The target is a bacterial mRNA interferase.

Target sequence: MNRGDVYWVNLDPTTGSEINKLRPCVLVGATPINQARRTVVVVPLSTSATARPPITISVSCLGKQVTAVCDQIRTVDKSRLKNVAGSLSDKDLNALDDGLRQILCL

Starting binder sequence: SNFFFPYPFKKNPRYRKYYRKYLKHMRKTMQIQLKYEKLAKKNGNGKPTPKQLQQLLQQLDAADEKQRLFQQLAQAIASGGDEEEIERLMRRLS

Here is the predicted structure of the unmutated complex.
């Protein structure tokens, strides 16, 4: 589970009676911390949101341009991560980091 | 719509209060992530010491708990504001 990897993530821990909606999310925490903990920090990707940096950042994933929704950043349990969907380029991960630094005042 | 935080209620002052507190603790998480990298670089073997790592992981656990509680508060406001649930969550934050 490397920083910049994109996973299909279960967003809603509903009751176990229904299939939950999966959304692609990028891992933004340091790889060694991802390995050491039960949780990871993720940013969801959207096909419908318009990029307006720093809050939303256009990135290439899933064979197309999608939008990283930085103000939806969240820590999630690894059990919510299903299959690998891809990974971000270094350029896109840097742009995402810049957006997160601004939103979080880092 | 189906993100972690509902957007239609961001203008609600109570929702914004708890969302801002959530972001405060997410900022702490990301600062601790950066501190891991700084300590790993300083130590020469690419890793924090076991004691340093334990301290970082404990700080991350504390930030996760605060994030989770403030997210639950924001969601409770967005879902109609059950005041009993909100009070229960606030007691856990003290």
């Amino acid at each position: 589970m490397n920083r910049g990897d994109v996973y299909w993530v279960n967003l809603d821990p509903t009751t176990g009676s229904e299939i939950n909606k999966l959304r692609p999310c990028v891992l933004v925490g340091a790889t060694p911390i991802n390995q050491a903990r039960r949780t990871v920090v993720v940013v969801p990707l959207s096909t419908s949101a318009t990029a307006r940096p720093p809050i939303t950042i256009s990135v290439s994933c899933l064979g197309k341009q999608v939008t990283a929704v930085c103000d939806q950043i969240r820590t999630v349990d690894k059990s919510r991560l299903k299959n690998v969907a891809g990974s971000l380029s270094d350029k896109d991960l840097n742009a995402l980091d810049d957006g997160l630094r601004q939103i979080l005042c880092l | 719509s189906n993100f972690f935080f509902p957007y239609p209620f961001k203008k609600n002052p109570r929702y914004r209060k708890y969302y801002r507190k959530y972001l405060k603790h997410m900022r702490k998480t990301m600062q601790i992530q950066l501190k891991y990298e700084k300590l790993a670089k300083k130590n020469g073997n690419g890793k924090p010491t076991p004691k340093q790592l334990q301290q970082l992981l404990q700080q991350l656990d504390a930030a996760d708990e605060k994030q989770r509680l403030f997210q639950q508060l924001a969601q409770a406001i967005a879902s109609g504001g059950d005041e009993e649930e909100i009070e229960r969550l606030m007691r856990r934050l003290s």

All structures and binding outcomes here are computed predictions, with no experimental affinity measurements behind them.

## Candidate 1

In binder helix 2, R27 touches target L104 and C105; in helix 3, D61 salt-bridges target R37. Do R to K at position 27 and D to N at position 61 weaken or strengthen predicted binding?

They weaken it, so the parent sequence stays. K27 hydrogen-bonds to the target's C105 backbone, while N61 only hydrogen-bonds to R37. Losing the charge pair may contribute.

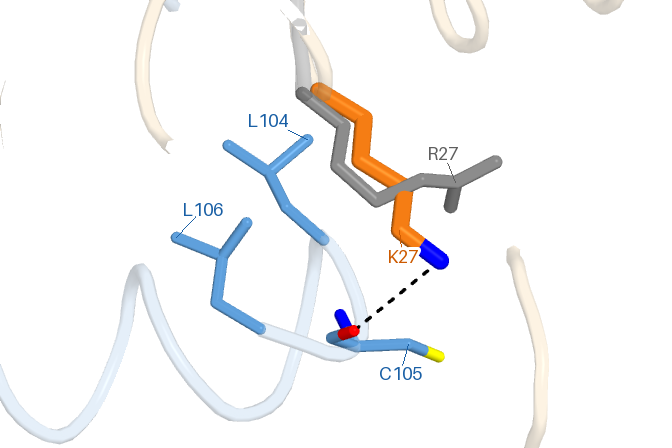
R to K at position 27 near target L104, C105 and L106, with the old side chain gray, the new orange and target residues blue. Each close-up shows one of several predicted models, with close polar atoms joined by dashes; the discussion ignores those that don't recur across predictions.

## Candidate 2

Binder R27 hydrogen-bonds to the target's L104 backbone, and Q67, in helix 3, to target T75. True or false: R to Q at position 27 with Q to E at position 67 leaves predicted binding about equal?

False; it improves, and this becomes the parent sequence. Q27 keeps the backbone bond, and E67 rests against T75. Less positive charge may suit this arginine-rich site, though neither substitution is isolated.

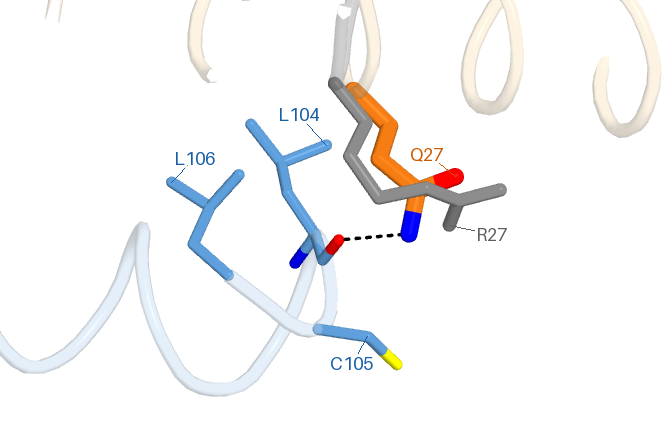
R to Q at position 27 near target L104, C105 and L106.

## Candidate 3

Binder F4, in the opening loop, touches target L11, Q72 and R74, while E67 meets target T75. Do F to I at position 4 and E to S at position 67 compromise predicted binding?

Yes, severely. I4 finds no lasting partner and S67 only grazes T75, so both losses may matter.

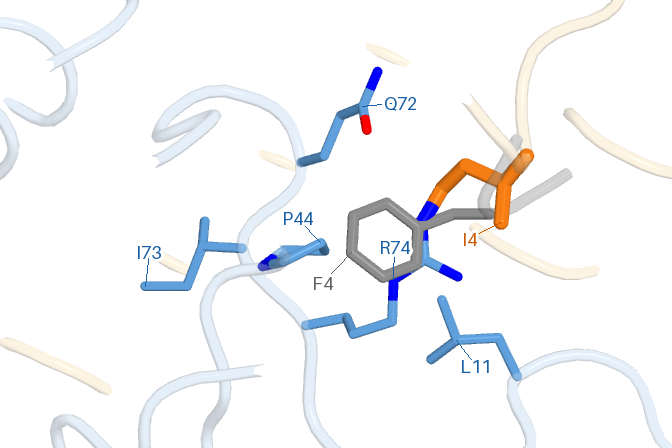
F to I at position 4 near target L11, Q72 and R74.

## Candidate 4

Binder Y22, in helix 2, lies against target R74, which Q71, in helix 3, skims. Do Y to W at position 22 and Q to K at position 71 weaken or strengthen the modelled association?

They weaken it greatly. The binder sits differently, with W22 against target I73. K71 brings positive charge near R74, suggesting repulsion.

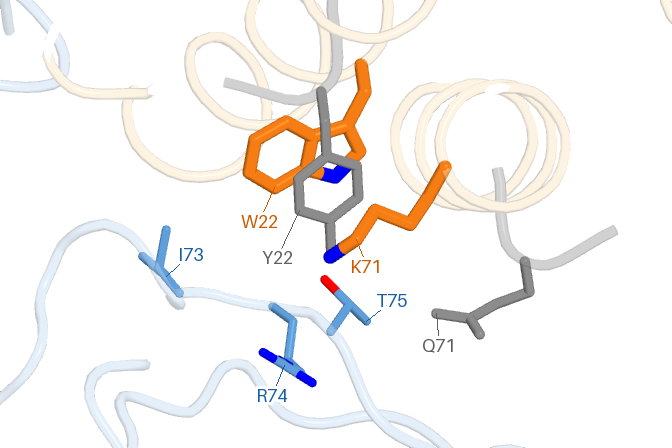
Y to W at position 22 and Q to K at position 71 near target I73, R74 and T75.

## Candidate 5

Binder loop residue P6 has no regular partner; M26, in helix 2, nestles against target V41, I73 and R74. True or false: P to I at position 6 with M to Y at position 26 leaves predicted binding about equal?

False; it is far worse, and the binder cannot be reliably placed. A rigid ring may fit less well than flexible methionine, or the loop may miss its proline.

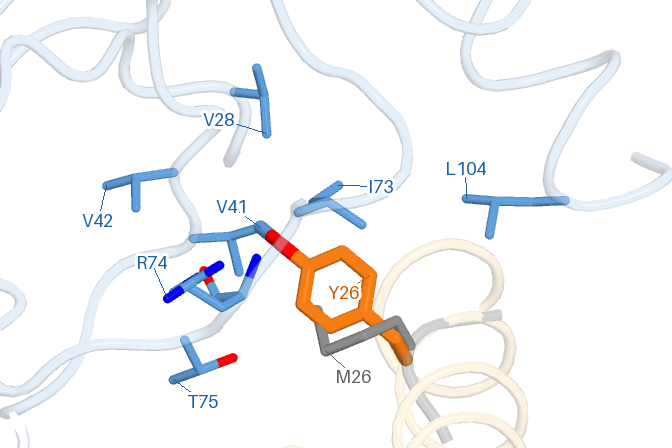
M to Y at position 26 near target V41, I73 and L104.

## Candidate 6

Binder loop residue N2 brushes target R23 and Q72; D64, in helix 3, salt-bridges target R37 and hydrogen-bonds to T39. Do N to W at position 2 and D to Y at position 64 compromise predicted binding?

Yes, badly, and no dependable placement emerges. Replacing a well-paired acid with an aromatic ring is a plausible cause.

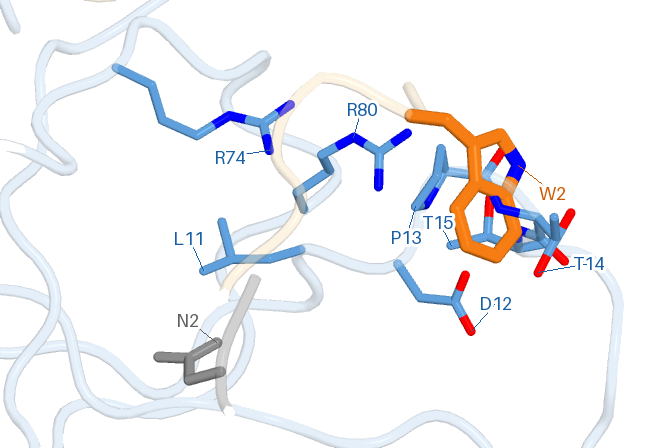
N to W at position 2, overlaid on the parent's pose, near target L11, P13 and R74.

## Candidate 7

Binder M26 covers target V41 and I73, while Q75, in helix 3, lightly touches target P13 and T14. Do M to S at position 26 and Q to V at position 75 weaken or strengthen predicted binding?

They weaken it sharply, leaving the binder's position uncertain. Serine is probably too small and polar for this greasy patch.

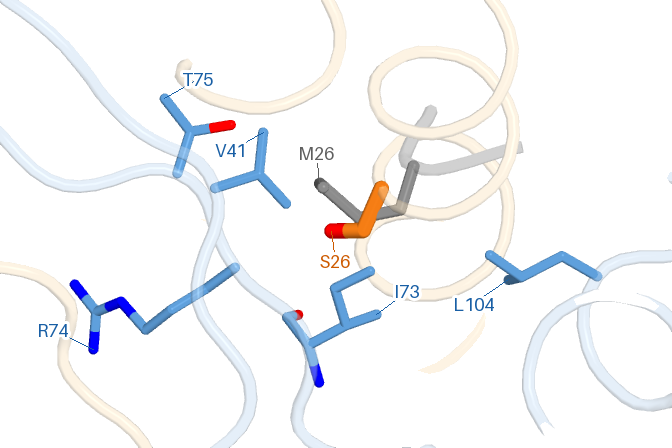
M to S at position 26, overlaid on the parent's pose, near target V41, I73 and L104.

## Candidate 8

Binder F4 and M26 both touch target R74. True or false: F to W at position 4 with M to Y at position 26 leaves predicted binding about equal?

False; it falls steeply. W4 loses phenylalanine's contacts, while Y26 adds target L104 and hydrogen bonds to T75. Binder M30 leaves target V41, hinting at disturbed packing.

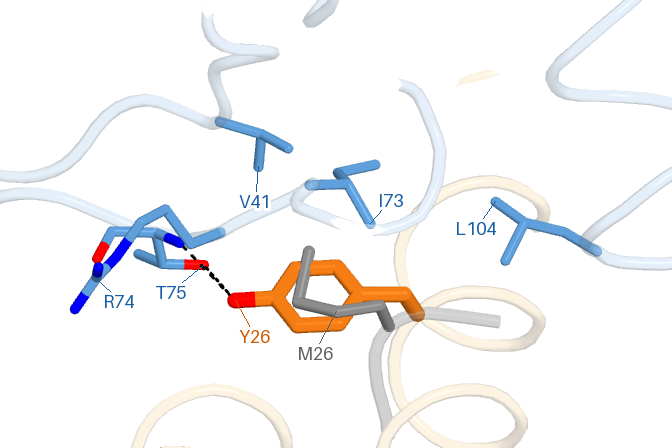
M to Y at position 26 near target I73, T75 and L104.

## Candidate 9

Binder M26 meets target V41, I73 and R74, and D61 pairs with target R37. Do M to Y at position 26 and D to K at position 61 compromise predicted binding?

Yes, heavily. Y26 touches target V41, I73 and L104, but binder M30 again leaves V41. K61 has no partner, probably because lysine cannot pair with arginine.

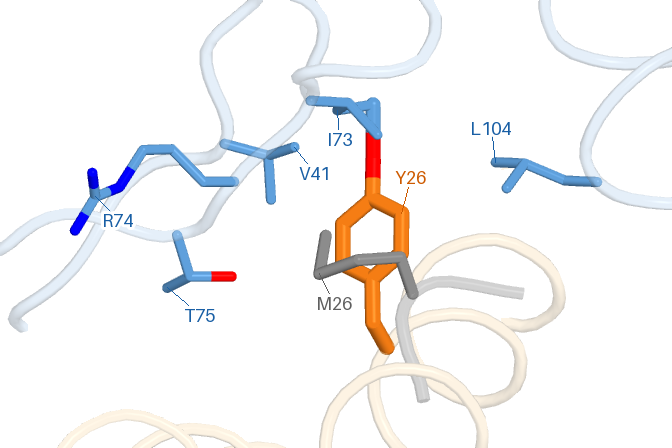
M to Y at position 26 near target V41, I73 and L104.

## Candidate 10

Binder F4 touches target L11, Q72 and R74; L60, in helix 3, leans on target I33 and R37. Do F to A at position 4 and L to Y at position 60 weaken or strengthen predicted binding?

They weaken it greatly, with no trustworthy complex. Alanine offers little surface, and tyrosine may crowd leucine's space.

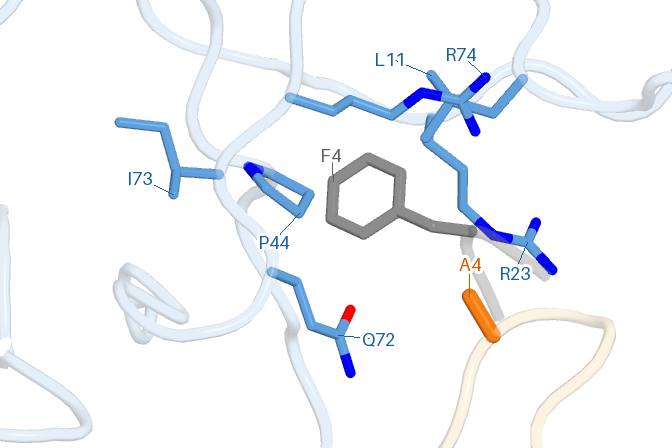
F to A at position 4, overlaid on the parent's pose, near target L11, Q72 and R74.

## Candidate 11

Binder F4 rests on target L11, and D64 engages target R37 and T39. True or false: F to V at position 4 with D to W at position 64 leaves predicted binding about equal?

False; it is much worse, and placement is unreliable. As in candidate 6, losing the acid at 64 is a likely contributor.

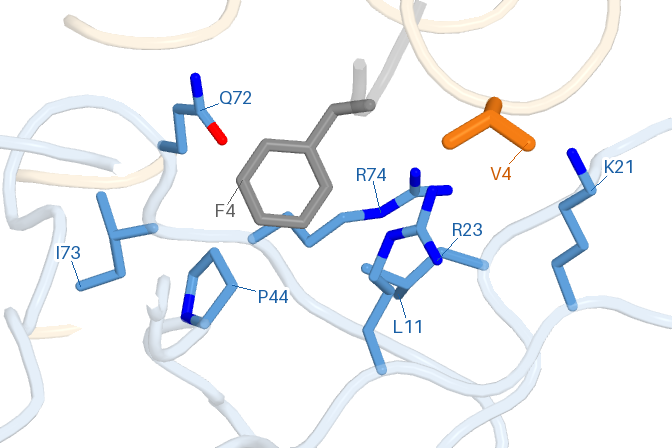
F to V at position 4, overlaid on the parent's pose, near target L11, Q72 and R74.

## Candidate 12

Binder F4 contacts target L11, Q72 and R74, while Y7, in helix 1, has no consistent partner. Do F to I at position 4 and Y to R at position 7 compromise predicted binding?

No, they strengthen it, giving a new parent sequence. I4 merely grazes target Q72 and R7 makes no lasting contact, so their own contacts don't explain the gain. Elsewhere, binder P6 reaches target Q72, L23 meets target L104, and Y22 bonds to the target's I73 backbone. Isoleucine at 4 can evidently be tolerated, casting suspicion on S67 in candidate 3.

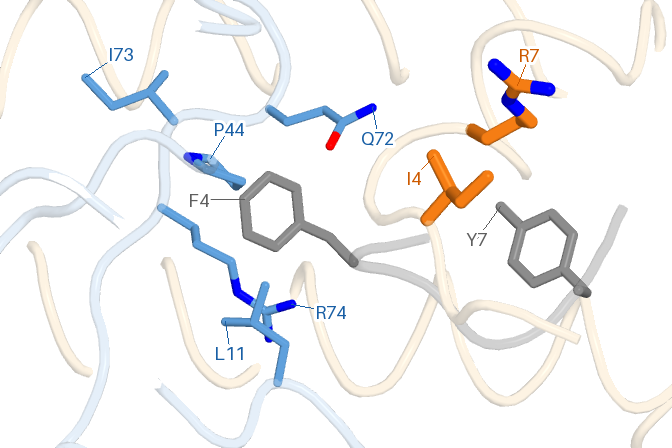
F to I at position 4 and Y to R at position 7 near target L11, Q72 and R74.

## Candidate 13

Binder Y19, in helix 2, hydrogen-bonds to target D71; L53, in helix 3, has no steady partner. Do Y to H at position 19 and L to F at position 53 weaken or strengthen predicted binding?

They do neither, and the parent stays. H19 bonds to D71's backbone, and F53 reaches target P32, I33 and A36. Losing binder K10's salt bridge to D71 may offset the added packing.

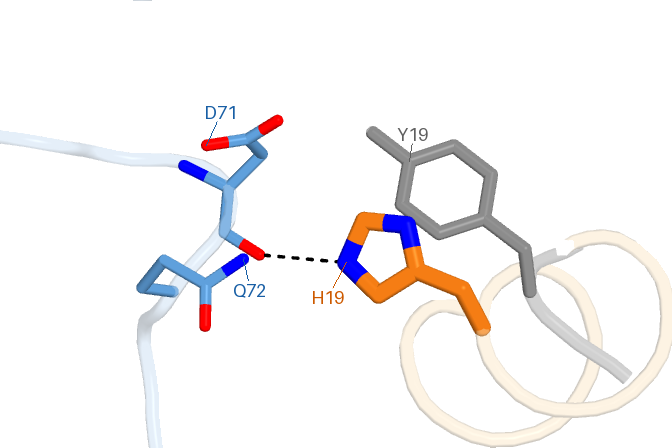
Y to H at position 19 near target D71 and Q72.

## Candidate 14

Neither P50 nor L53, in binder helix 3, holds a target contact. True or false: P to K at position 50 with L to F at position 53 leaves predicted binding about equal?

True, so the parent is retained. K50 stays unengaged, and F53 again covers target P32, I33 and A36, apparently to little benefit.

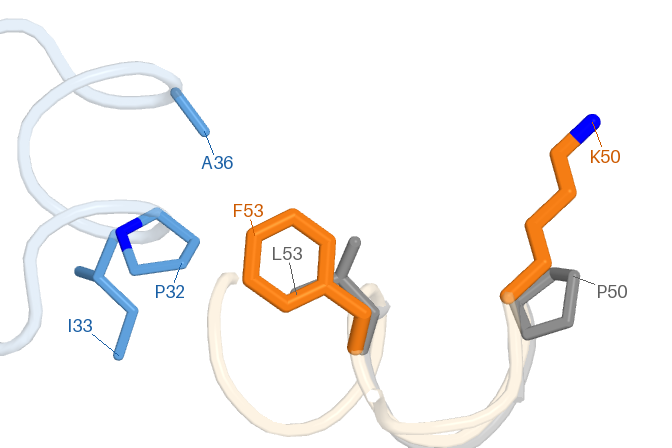
P to K at position 50 and L to F at position 53 near target P32, I33 and A36.

## Candidate 15

In binder helix 2, Q33 touches target G29 and I33 and bonds to A30's backbone; L34 skims target L106. Do Q to H at position 33 and L to Q at position 34 compromise predicted binding?

No, it is essentially unchanged, and the parent stays. Both new residues keep those contacts, suggesting histidine can fill glutamine's role at 33.

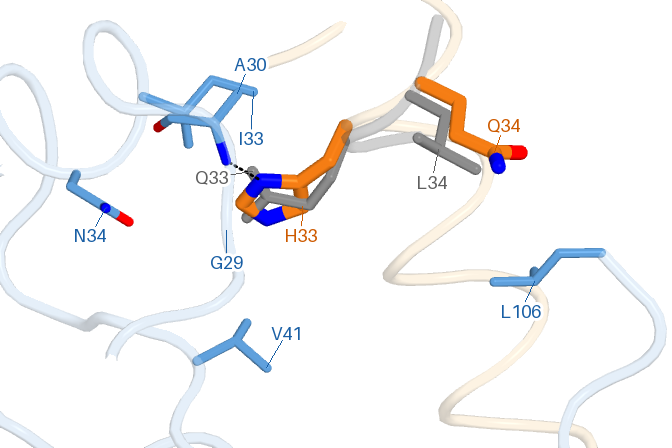
Q to H at position 33 and L to Q at position 34 near target G29, A30, I33 and L106.

## Candidate 16

Binder L34 brushes target L106, and L53 is unengaged. Do L to Q at position 34 and L to F at position 53 weaken or strengthen predicted binding?

They weaken it drastically, and no reliable complex is found. Each was tolerated in other pairings, and the contacts don't explain the difference.

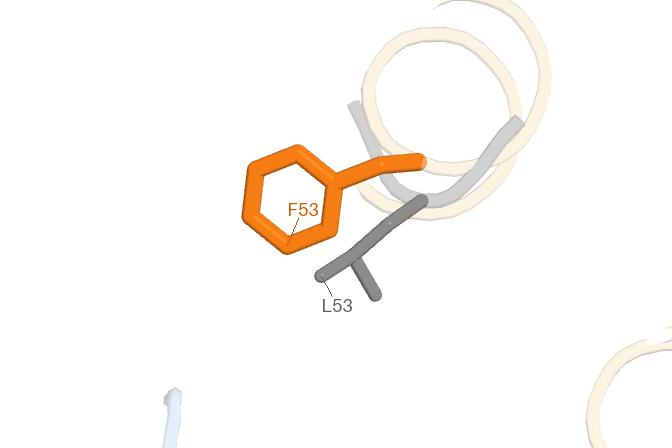
L to F at position 53, overlaid on the parent's pose, with no target residue close enough to draw.

## What the predictions favor

Candidate 12 is the best overall, with a confidently modelled interface and far better predicted binding than the start. It carries F to I at position 4, Y to R at position 7, R to Q at position 27 and Q to E at position 67.

Final binder sequence: SNFIFPRPFKKNPRYRKYYRKYLKHMQKTMQIQLKYEKLAKKNGNGKPTPKQLQQLLQQLDAADEKERLFQQLAQAIASGGDEEEIERLMRRLS

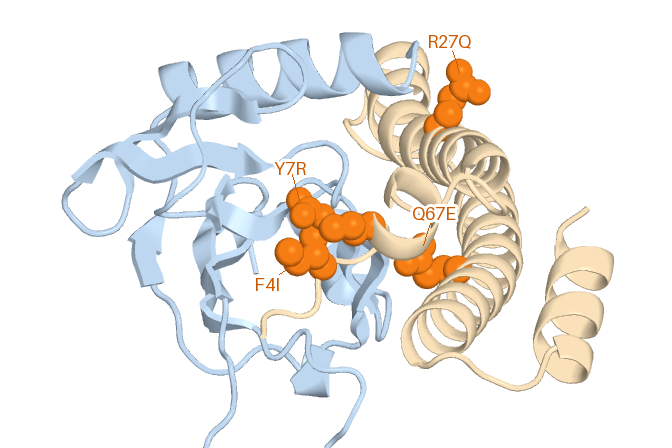
The final complex, with the target pale blue, the binder pale orange and side chains that differ from the start as orange spheres.

Since substitutions came in pairs, preferences at single positions remain inferences. The predictions favor flexible, nonpolar side chains at binder L23, M26 and M30, covering the target patch of V41, I73, L104 and L106, with L57 and L60 against target I33, A36 and R37. They favor acids at binder 61 and 64 for target R37, and glutamate at 67 beside target T75. Hydrogen-bonding residues suit binder 19, 22, 27 and 33, facing target D71, I73, L104 and A30 respectively.

They argue against tyrosine or serine at binder 26, aromatic rings at 60 or 64, losing the acid at 61, lysine at 71 beside target R74, and combining Q34 with F53.